The target was a cyclodeaminase/cyclohydrolase domain-containing protein.

Target sequence: MRQNTLEQFCEKLSAKTPTPGGGSVAALSGALACSLGSMVARFSKDDSTAERWDKRRNRFLDLILEDSQAYDGVSAVFKLAKEDPARPGRMQEALLKAAQPPAEGLRLIASFIAELAEFAPKAKGSVASDLAVSAYQSEAAGRGFLLNVRANTSMLKDKAVGAPLEAEAAKNLEALLAGTKRVREVVNG

Starting nanobody (numbered sequentially, not by an antibody scheme): QVQLQESGGGLVQAGGSLRLSCAASGGTSSFAAMGWFRQAPGKEREFVAASVKYKGMTYYADSVRGRFTISRDNAKNTVYLEMNSLKPEDTAVYYCAADEDFDFGGEEESYYDFWGQGTQVTVSS

This is the structural model for those sequences.
Amino acid sequence: MRQNTLEQFCEKLSAKTPTPGGGSVAALSGALACSLGSMVARFSKDDSTAERWDKRRNRFLDLILEDSQAYDGVSAVFKLAKEDPARPGRMQEALLKAAQPPAEGLRLIASFIAELAEFAPKAKGSVASDLAVSAYQSEAAGRGFLLNVRANTSMLKDKAVGAPLEAEAAKNLEALLAGTKRVREVVNG
Amino acid sequence: QVQLQESGGGLVQAGGSLRLSCAASGGTSSFAAMGWFRQAPGKEREFVAASVKYKGMTYYADSVRGRFTISRDNAKNTVYLEMNSLKPEDTAVYYCAADEDFDFGGEEESYYDFWGQGTQVTVSS
Repeated sequence: MRQNTLEQFCEKLSAKTPTPGGGSVAALSGALACSLGSMVARFSKDDSTAERWDKRRNRFLDLILEDSQAYDGVSAVFKLAKEDPARPGRMQEALLKAAQPPAEGLRLIASFIAELAEFAPKAKGSVASDLAVSAYQSEAAGRGFLLNVRANTSMLKDKAVGAPLEAEAAKNLEALLAGTKRVREVVNG
Repeated sequence: QVQLQESGGGLVQAGGSLRLSCAASGGTSSFAAMGWFRQAPGKEREFVAASVKYKGMTYYADSVRGRFTISRDNAKNTVYLEMNSLKPEDTAVYYCAADEDFDFGGEEESYYDFWGQGTQVTVSS
């Protein structure tokens, strides 16, 4: 997936196949947000920040594959024999595991937007609009990640198992939305 | 008292199309999986397709992939099977099946608690 051309990725995404899907798109949005951040940092002569955000971008690119792997883990349980004594536990384990990549993605993008908001006043005016685009991509990523967390945790039988992850994800989205607003205010003001 | 009622079967020439429907009544409005099985004369009942609640996943037997499409209308508690490019070997009684709660269904009959009466599909050459 990381080695696909943009056209190849979009063709796969639009096909009648379960992966890549919305979780992969959320991860790609996160990677795009960080890429724009790195570009702005380089134009602002802050190479160390750019390199840090490049590493963040690469982690989002890895989450594209991890989303598909998590989906495959859940799908594999569907094919187990019903009488397999491990099947009920494996389904619940697979669902909880599948919620982890989007939860991590939401943590990463909330942290990124906080850093971007602190950086924004230092950015060269010629790239200010790219900060705003980065913020919009961050919001898209975060909202997509929350949906994917809930798509998995809503299927857990013991709601106490998923509740901490859901609460963390919701808190990170709230922080993300506040951060994106701060970036846009700096850009417009 | 869950009841599944199939409709839409019939006689069609090879290459033709049919759409099967299965309406669920008399039970919960939420099924973990709904699907279709078929049984040709003298053969065991075999899996055709399933629609699973988790992320709207769909599964198809290899013999029907690309020709058949399963879909759900959750508001009507109804599952559909659109069958295109029909072949004589698709001739069978088609059964709707539903799995109420936990295991997301499966390709085996034992995963499904509720079954319809069946509808005949005959594909002539």

All structures and outcomes here were computed, and none was measured.

In silico, Y59H in the binder's CDR2 greatly raised affinity for the target. The starting nanobody had no reliable placement, so there were no old contacts to compare. In the variant, H59 rested against S75 and F78 on a target helix, where its compact ring may have been a good fit. This became the working design.

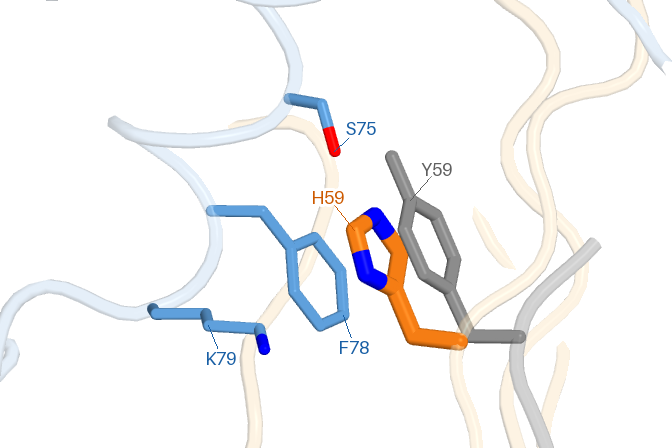
Y59H beside target S75, F78 and K79, with the old side chain gray, the new one orange and target residues blue. These views use one predicted model apiece and draw its polar contacts as dashes; the text goes by what most predictions agree on, which may be fewer bonds.

A variant with A50S, Y111F and Y112R was expected to come out behind the working design if tested. Binder A50 had packed against target F78, Y112 had grazed it, and Y111 had hydrogen-bonded to target R87 and the backbone of L80 and K82. None of the replacements kept a stable contact, and the binder shifted. No single substitution could be blamed, and all three were dropped.

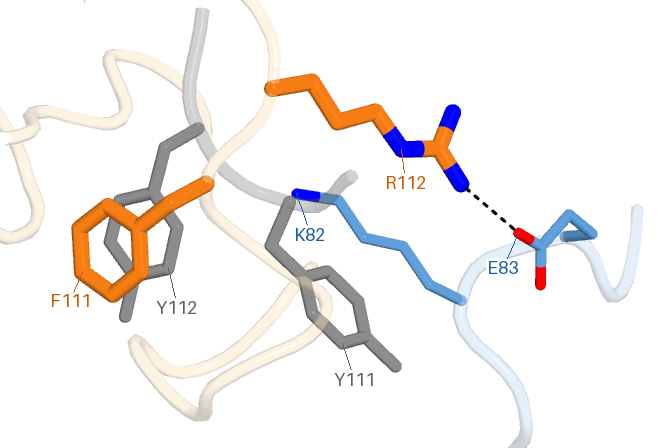
Y111F and Y112R near target K82 and E83, with the old binder laid onto the new pose.

F104W, E107D and Y111E together left the binder's predicted hold far looser. Binder F104 had sat against target M91, L95 and M155, E107 against F78, and Y111 against K82 and R87. The variant could not be placed with confidence and was discarded. Crowding at the hydrophobic patch and loss of the ring at binder position 111 were both possible causes.

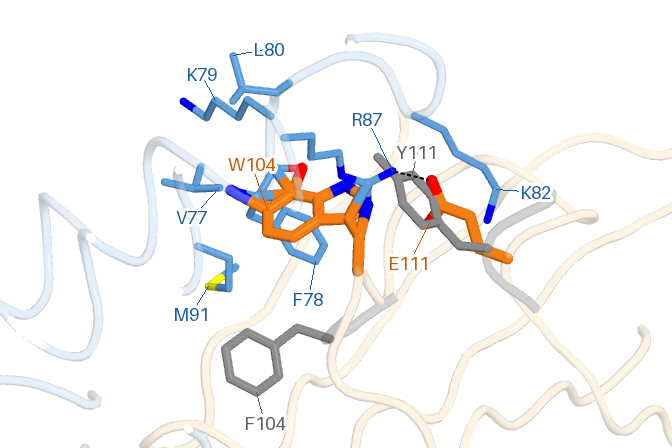
F104W and Y111E with target F78, K82, R87 and M91 among the surrounding residues.

Y111F alone raised the computed affinity. Removing this CDR3 hydroxyl cost the hydrogen bonds to target L80, K82 and R87, but the ring still lay against K82 and R87. Elsewhere, binder K55 gained a salt bridge to target D67. Lysine and arginine have long carbon stems, so the ring's packing may have mattered more than hydrogen bonds that water could also supply. Y111F joined Y59H in the working design.

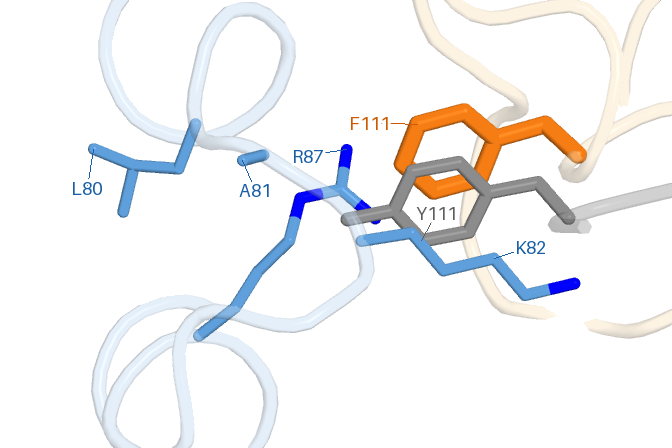
Y111F beside target L80, A81, K82 and R87.

In a test, V52T, G106S and Y112V were predicted to finish far behind the working design. Binder T52 still met target F78 and S106 remained a glancing contact, while V112 lost the tyrosine's light touch on F78. The binder moved, separating its H59 from target S75, its F104 from M155 and its G105 backbone from R87. New packing by binder K53 and F102 apparently did not compensate, and the set was rejected.

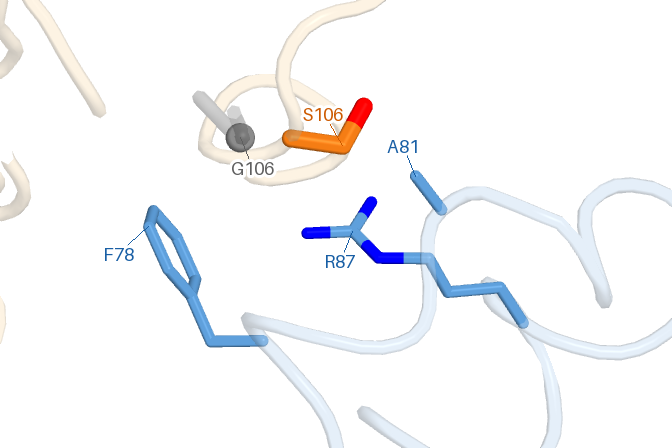
G106S near target F78, A81 and R87.

Y54I made the modelled grip much weaker and was not kept. In CDR2, the tyrosine had spanned target Y71, V74, L95, N152 and M155, with a hydrogen bond to N152. Isoleucine reached only the nonpolar M91, L95 and M155, and binder K55 lost its hydrogen bond to target N148. Hydrophobicity alone seemed insufficient for this partly polar site.

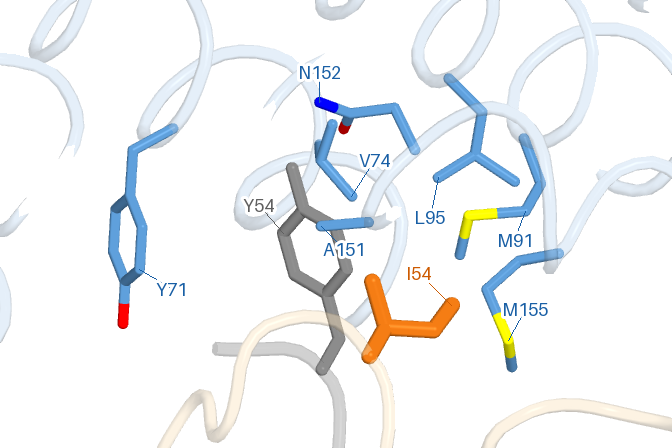
Y54I among target Y71, V74, M91, L95, N152 and M155.

The reversion H59Y sharply lowered affinity in silico. Tyrosine kept the packing on target F78 and hydrogen-bonded to S75. Binder E107 gained a salt bridge to target K79, while binder K55 lost its bridge to D67. These contacts did not explain so large a drop, but the result agreed with the original gain from histidine, which stayed.

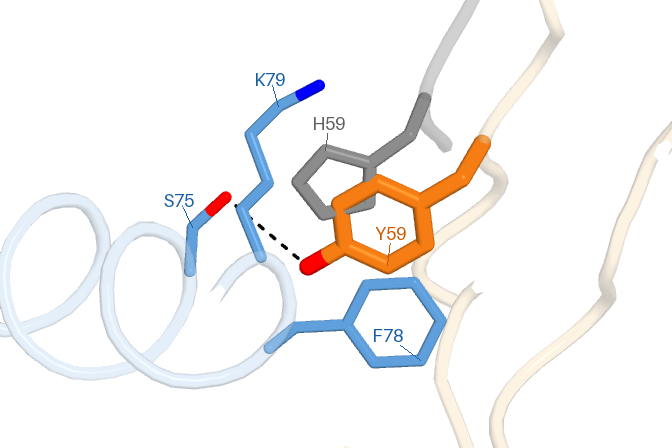
H59Y beside target S75, F78 and K79.

M57L, G106V and F111D were expected to trail the working design by a wide margin. Binder M57 had covered target Y71, V74 and S75, G106 had skimmed F78 and R87, and F111 had leaned on K82 and R87. No dependable binding mode emerged, so the variant was set aside. Branched side chains in tight spaces or the missing aromatic ring could have contributed.

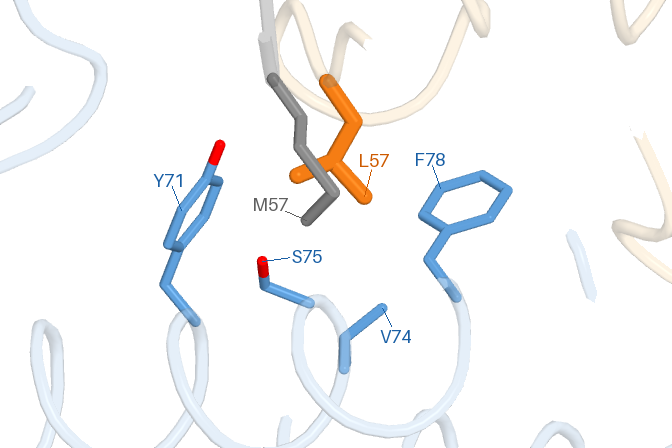
M57L beside target Y71, V74, S75 and F78.

G105A, E108S and F111Y loosened the predicted hold. Binder A105 kept the backbone hydrogen bond to target R87 and added packing on F78. However, S108 lost the glutamate's contact with target A81 and its hydrogen bond to the K82 backbone, and Y111 touched only K82. Binder F104 also left target M91 and M155. These losses presumably outweighed the new contacts, and the working design stood.

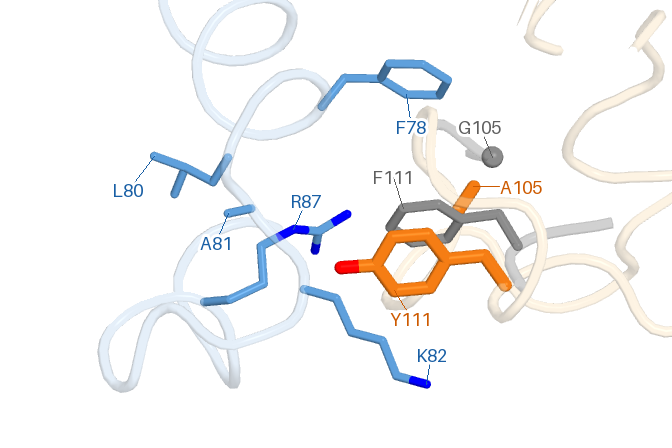
F111Y and G105A with target F78, L80, A81, K82 and R87.

By calculation, Y54H, G56Y and F104V reduced affinity. Binder H54 preserved the hydrogen bond to target N152 and added one to the A151 backbone, but no longer covered Y71 or L95. Binder Y56 only brushed target P18 and Y71, as glycine had. The smaller V104 met target V77 and M91, giving up V74, L95 and M155. Thinner hydrophobic coverage was a plausible cause, and none of the three was retained.

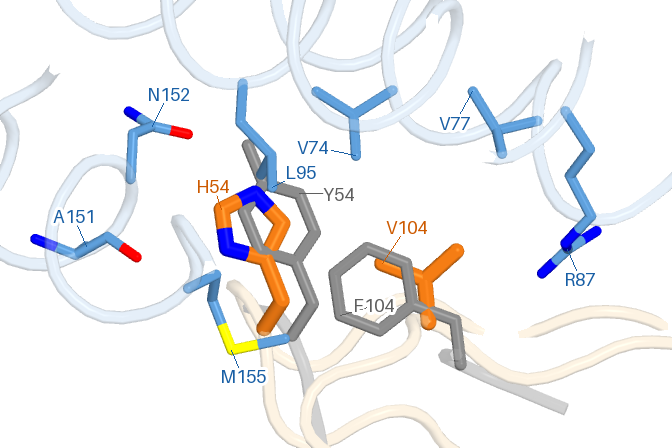
Y54H and F104V among target V74, V77, L95, A151, N152 and M155.

If tested, F102L was expected to come out about level with the working design. This CDR3 phenylalanine had made no lasting contact, whereas leucine settled against target M155 and K157. That added packing brought no clear benefit, a reminder that a new contact need not improve a design. The working design kept F102.

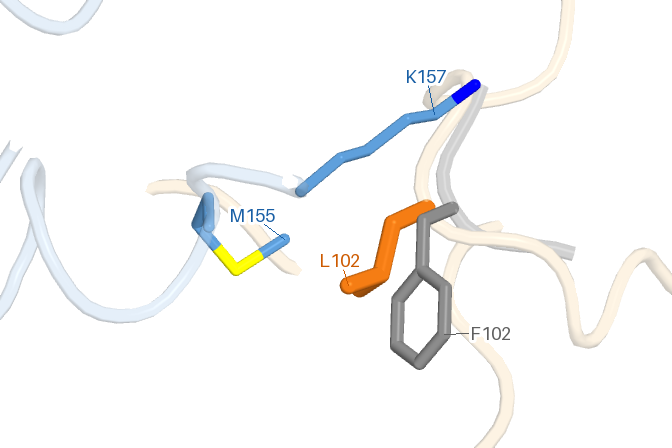
F102L beside target M155 and K157.

M57A left the computed hold looser and was not adopted. Methionine had stretched across Y71, V74 and S75 of the target helix, while alanine scarcely reached Y71. Binder K55 also lost its salt bridge to target D67, although binder E107 gained one to K79 and F104 picked up target F78. A long, flexible side chain probably filled this surface in a way that a methyl group could not.

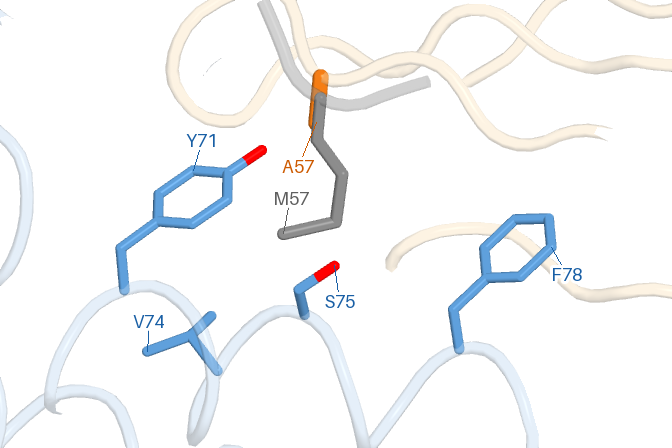
M57A beside target Y71, V74, S75 and F78.

In silico, Y54M cut affinity steeply. The tyrosine's broad packing and hydrogen bond to target N152 gave way to a complex too uncertain for contacts to be assigned. Methionine offered nonpolar bulk but neither a flat ring nor a hydroxyl, which may have been why it could not stand in. Binder Y54 stayed.

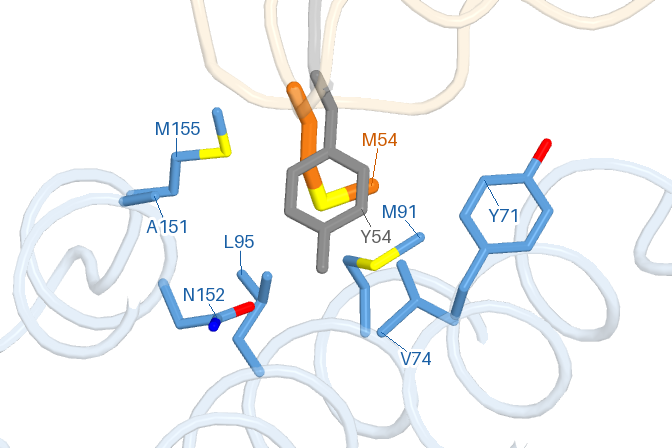
Y54M among target Y71, V74, M91, L95, N152 and M155.

Y54K was predicted to land far behind the working design. Again the binder found no convincing position, and the substitution was discarded. Lysine could in principle donate a hydrogen bond to target N152, but it lacked the ring, and placing its charge beside target V74, L95 and M155 was probably costly.

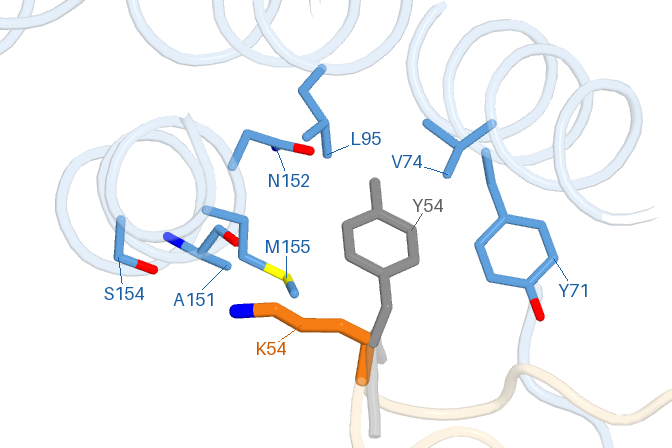
Y54K near target Y71, V74, L95, N152 and M155, with the variant laid onto the earlier design's pose.

G106L slackened the modelled hold considerably. Where glycine had only skimmed target F78 and R87, leucine packed on F78 and formed a hydrogen bond with it, backbone to backbone. Binder M57 and F102 also reached F78, but H59 lost it, F104 lost target M91, and K55 lost target D67. The extra bulk seemed to gain local contacts at the expense of the wider interface, so glycine remained.

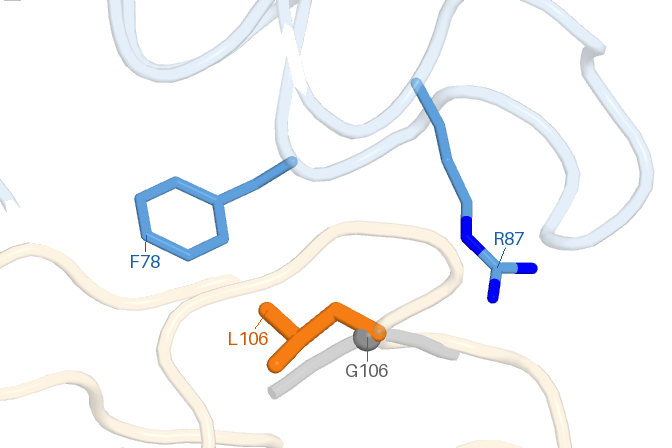
G106L beside target F78 and R87.

H59Y, S110D and F111Y lowered the calculated affinity. Binder Y59 hydrogen-bonded to target S75 and extended its packing to K79. Meanwhile, binder D110 lost the backbone hydrogen bond to target K82 and formed no salt bridge despite the opposite charges, and Y111 kept only target R87. The set undid both earlier gains, so the effect of S110D could not be separated out. It was not carried forward.

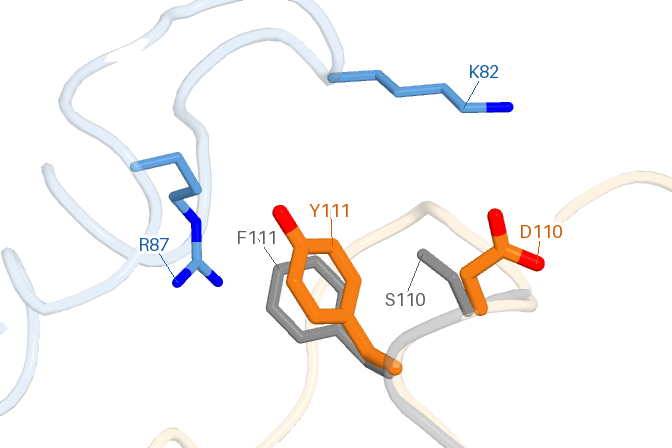
F111Y and S110D near target K82 and R87, with the old binder laid onto the new pose.

Y112G was expected to fall well short of the working design in a test. The tyrosine had only grazed target F78, yet with glycine that touch vanished and the binder repositioned. Its F104 lost target M155, its G105 lost the hydrogen bond to R87, and its E108 left A81. Binder Y112 may therefore have braced CDR3 in shape, something a flexible glycine would do poorly. The tyrosine was kept.

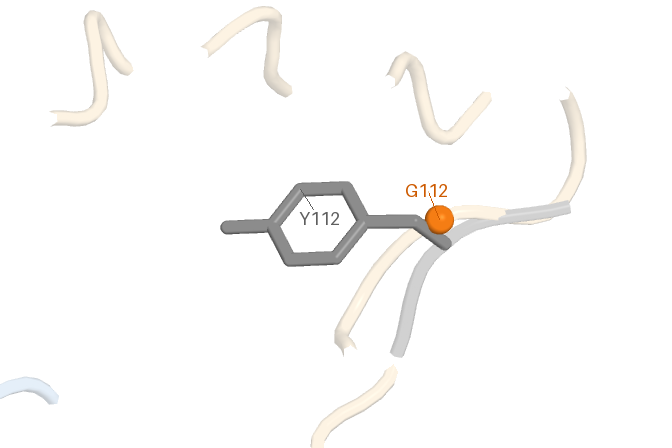
Y112G with the old binder laid onto the new pose and no target residue close enough to draw.

K55L, D99P and F102L tightened the predicted hold. Binder L55 gave up the salt bridge to target D67 and the hydrogen bond to N148, keeping Y71 and adding A151. Binder P99, like the aspartate before it, had no persistent contact, and L102 lay against target M155 and K157. Since F102L alone had been neutral, the gain probably involved nonpolar packing by L55, stiffening of CDR3 by P99, or an interplay among the three. All were kept.

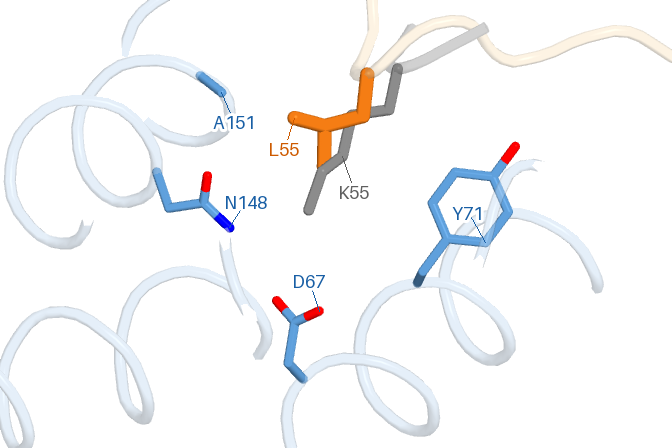
K55L with target D67, Y71, N148 and A151.

That variant was the best overall, carrying K55L, Y59H, D99P, F102L and Y111F. It had a confidently modelled interface and was predicted to bind far better than the starting nanobody.

Final sequence: QVQLQESGGGLVQAGGSLRLSCAASGGTSSFAAMGWFRQAPGKEREFVAASVKYLGMTHYADSVRGRFTISRDNAKNTVYLEMNSLKPEDTAVYYCAAPEDLDFGGEEESFYDFWGQGTQVTVSS

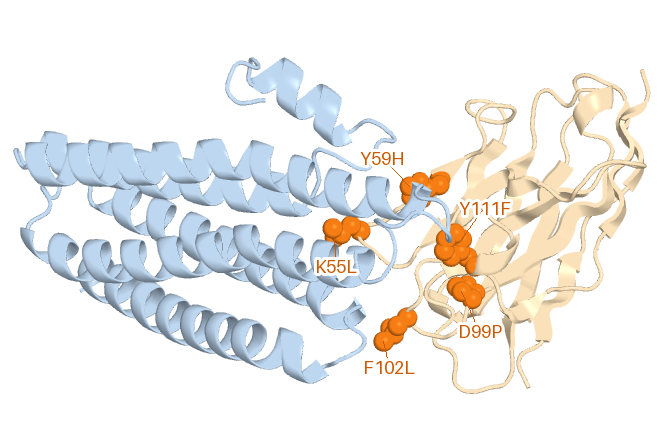
The whole final complex, with the target pale blue, the binder pale orange and side chains that differ from the start as orange spheres.

Taken together, the predictions favored a binder whose CDR2 covered the target helix from Y71 to K79. Binder position 54 did best with tyrosine, which combined broad packing with a hydrogen bond to target N152. Position 57 preferred a long methionine to alanine, and position 59 preferred histidine to tyrosine. Binder A50, V52 and E107 joined H59 around target F78.

In CDR3, the favored arrangement put F104 on the hydrophobic patch of target V74, M91, L95 and M155, and phenylalanine rather than tyrosine at 111 against target K82 and R87. Binder G105, E108 and S110 hydrogen-bonded to that same target loop, and binder D103 formed a salt bridge with target K157. The binder's L55, P99 and L102 were supported only as a group.

The predictions argued most strongly against isoleucine, methionine or lysine at binder position 54, tyrosine at 59, added bulk at G106, and stripping the side chain from Y112. Those last two positions hardly contacted the target, yet every variant that changed either was predicted to bind more weakly.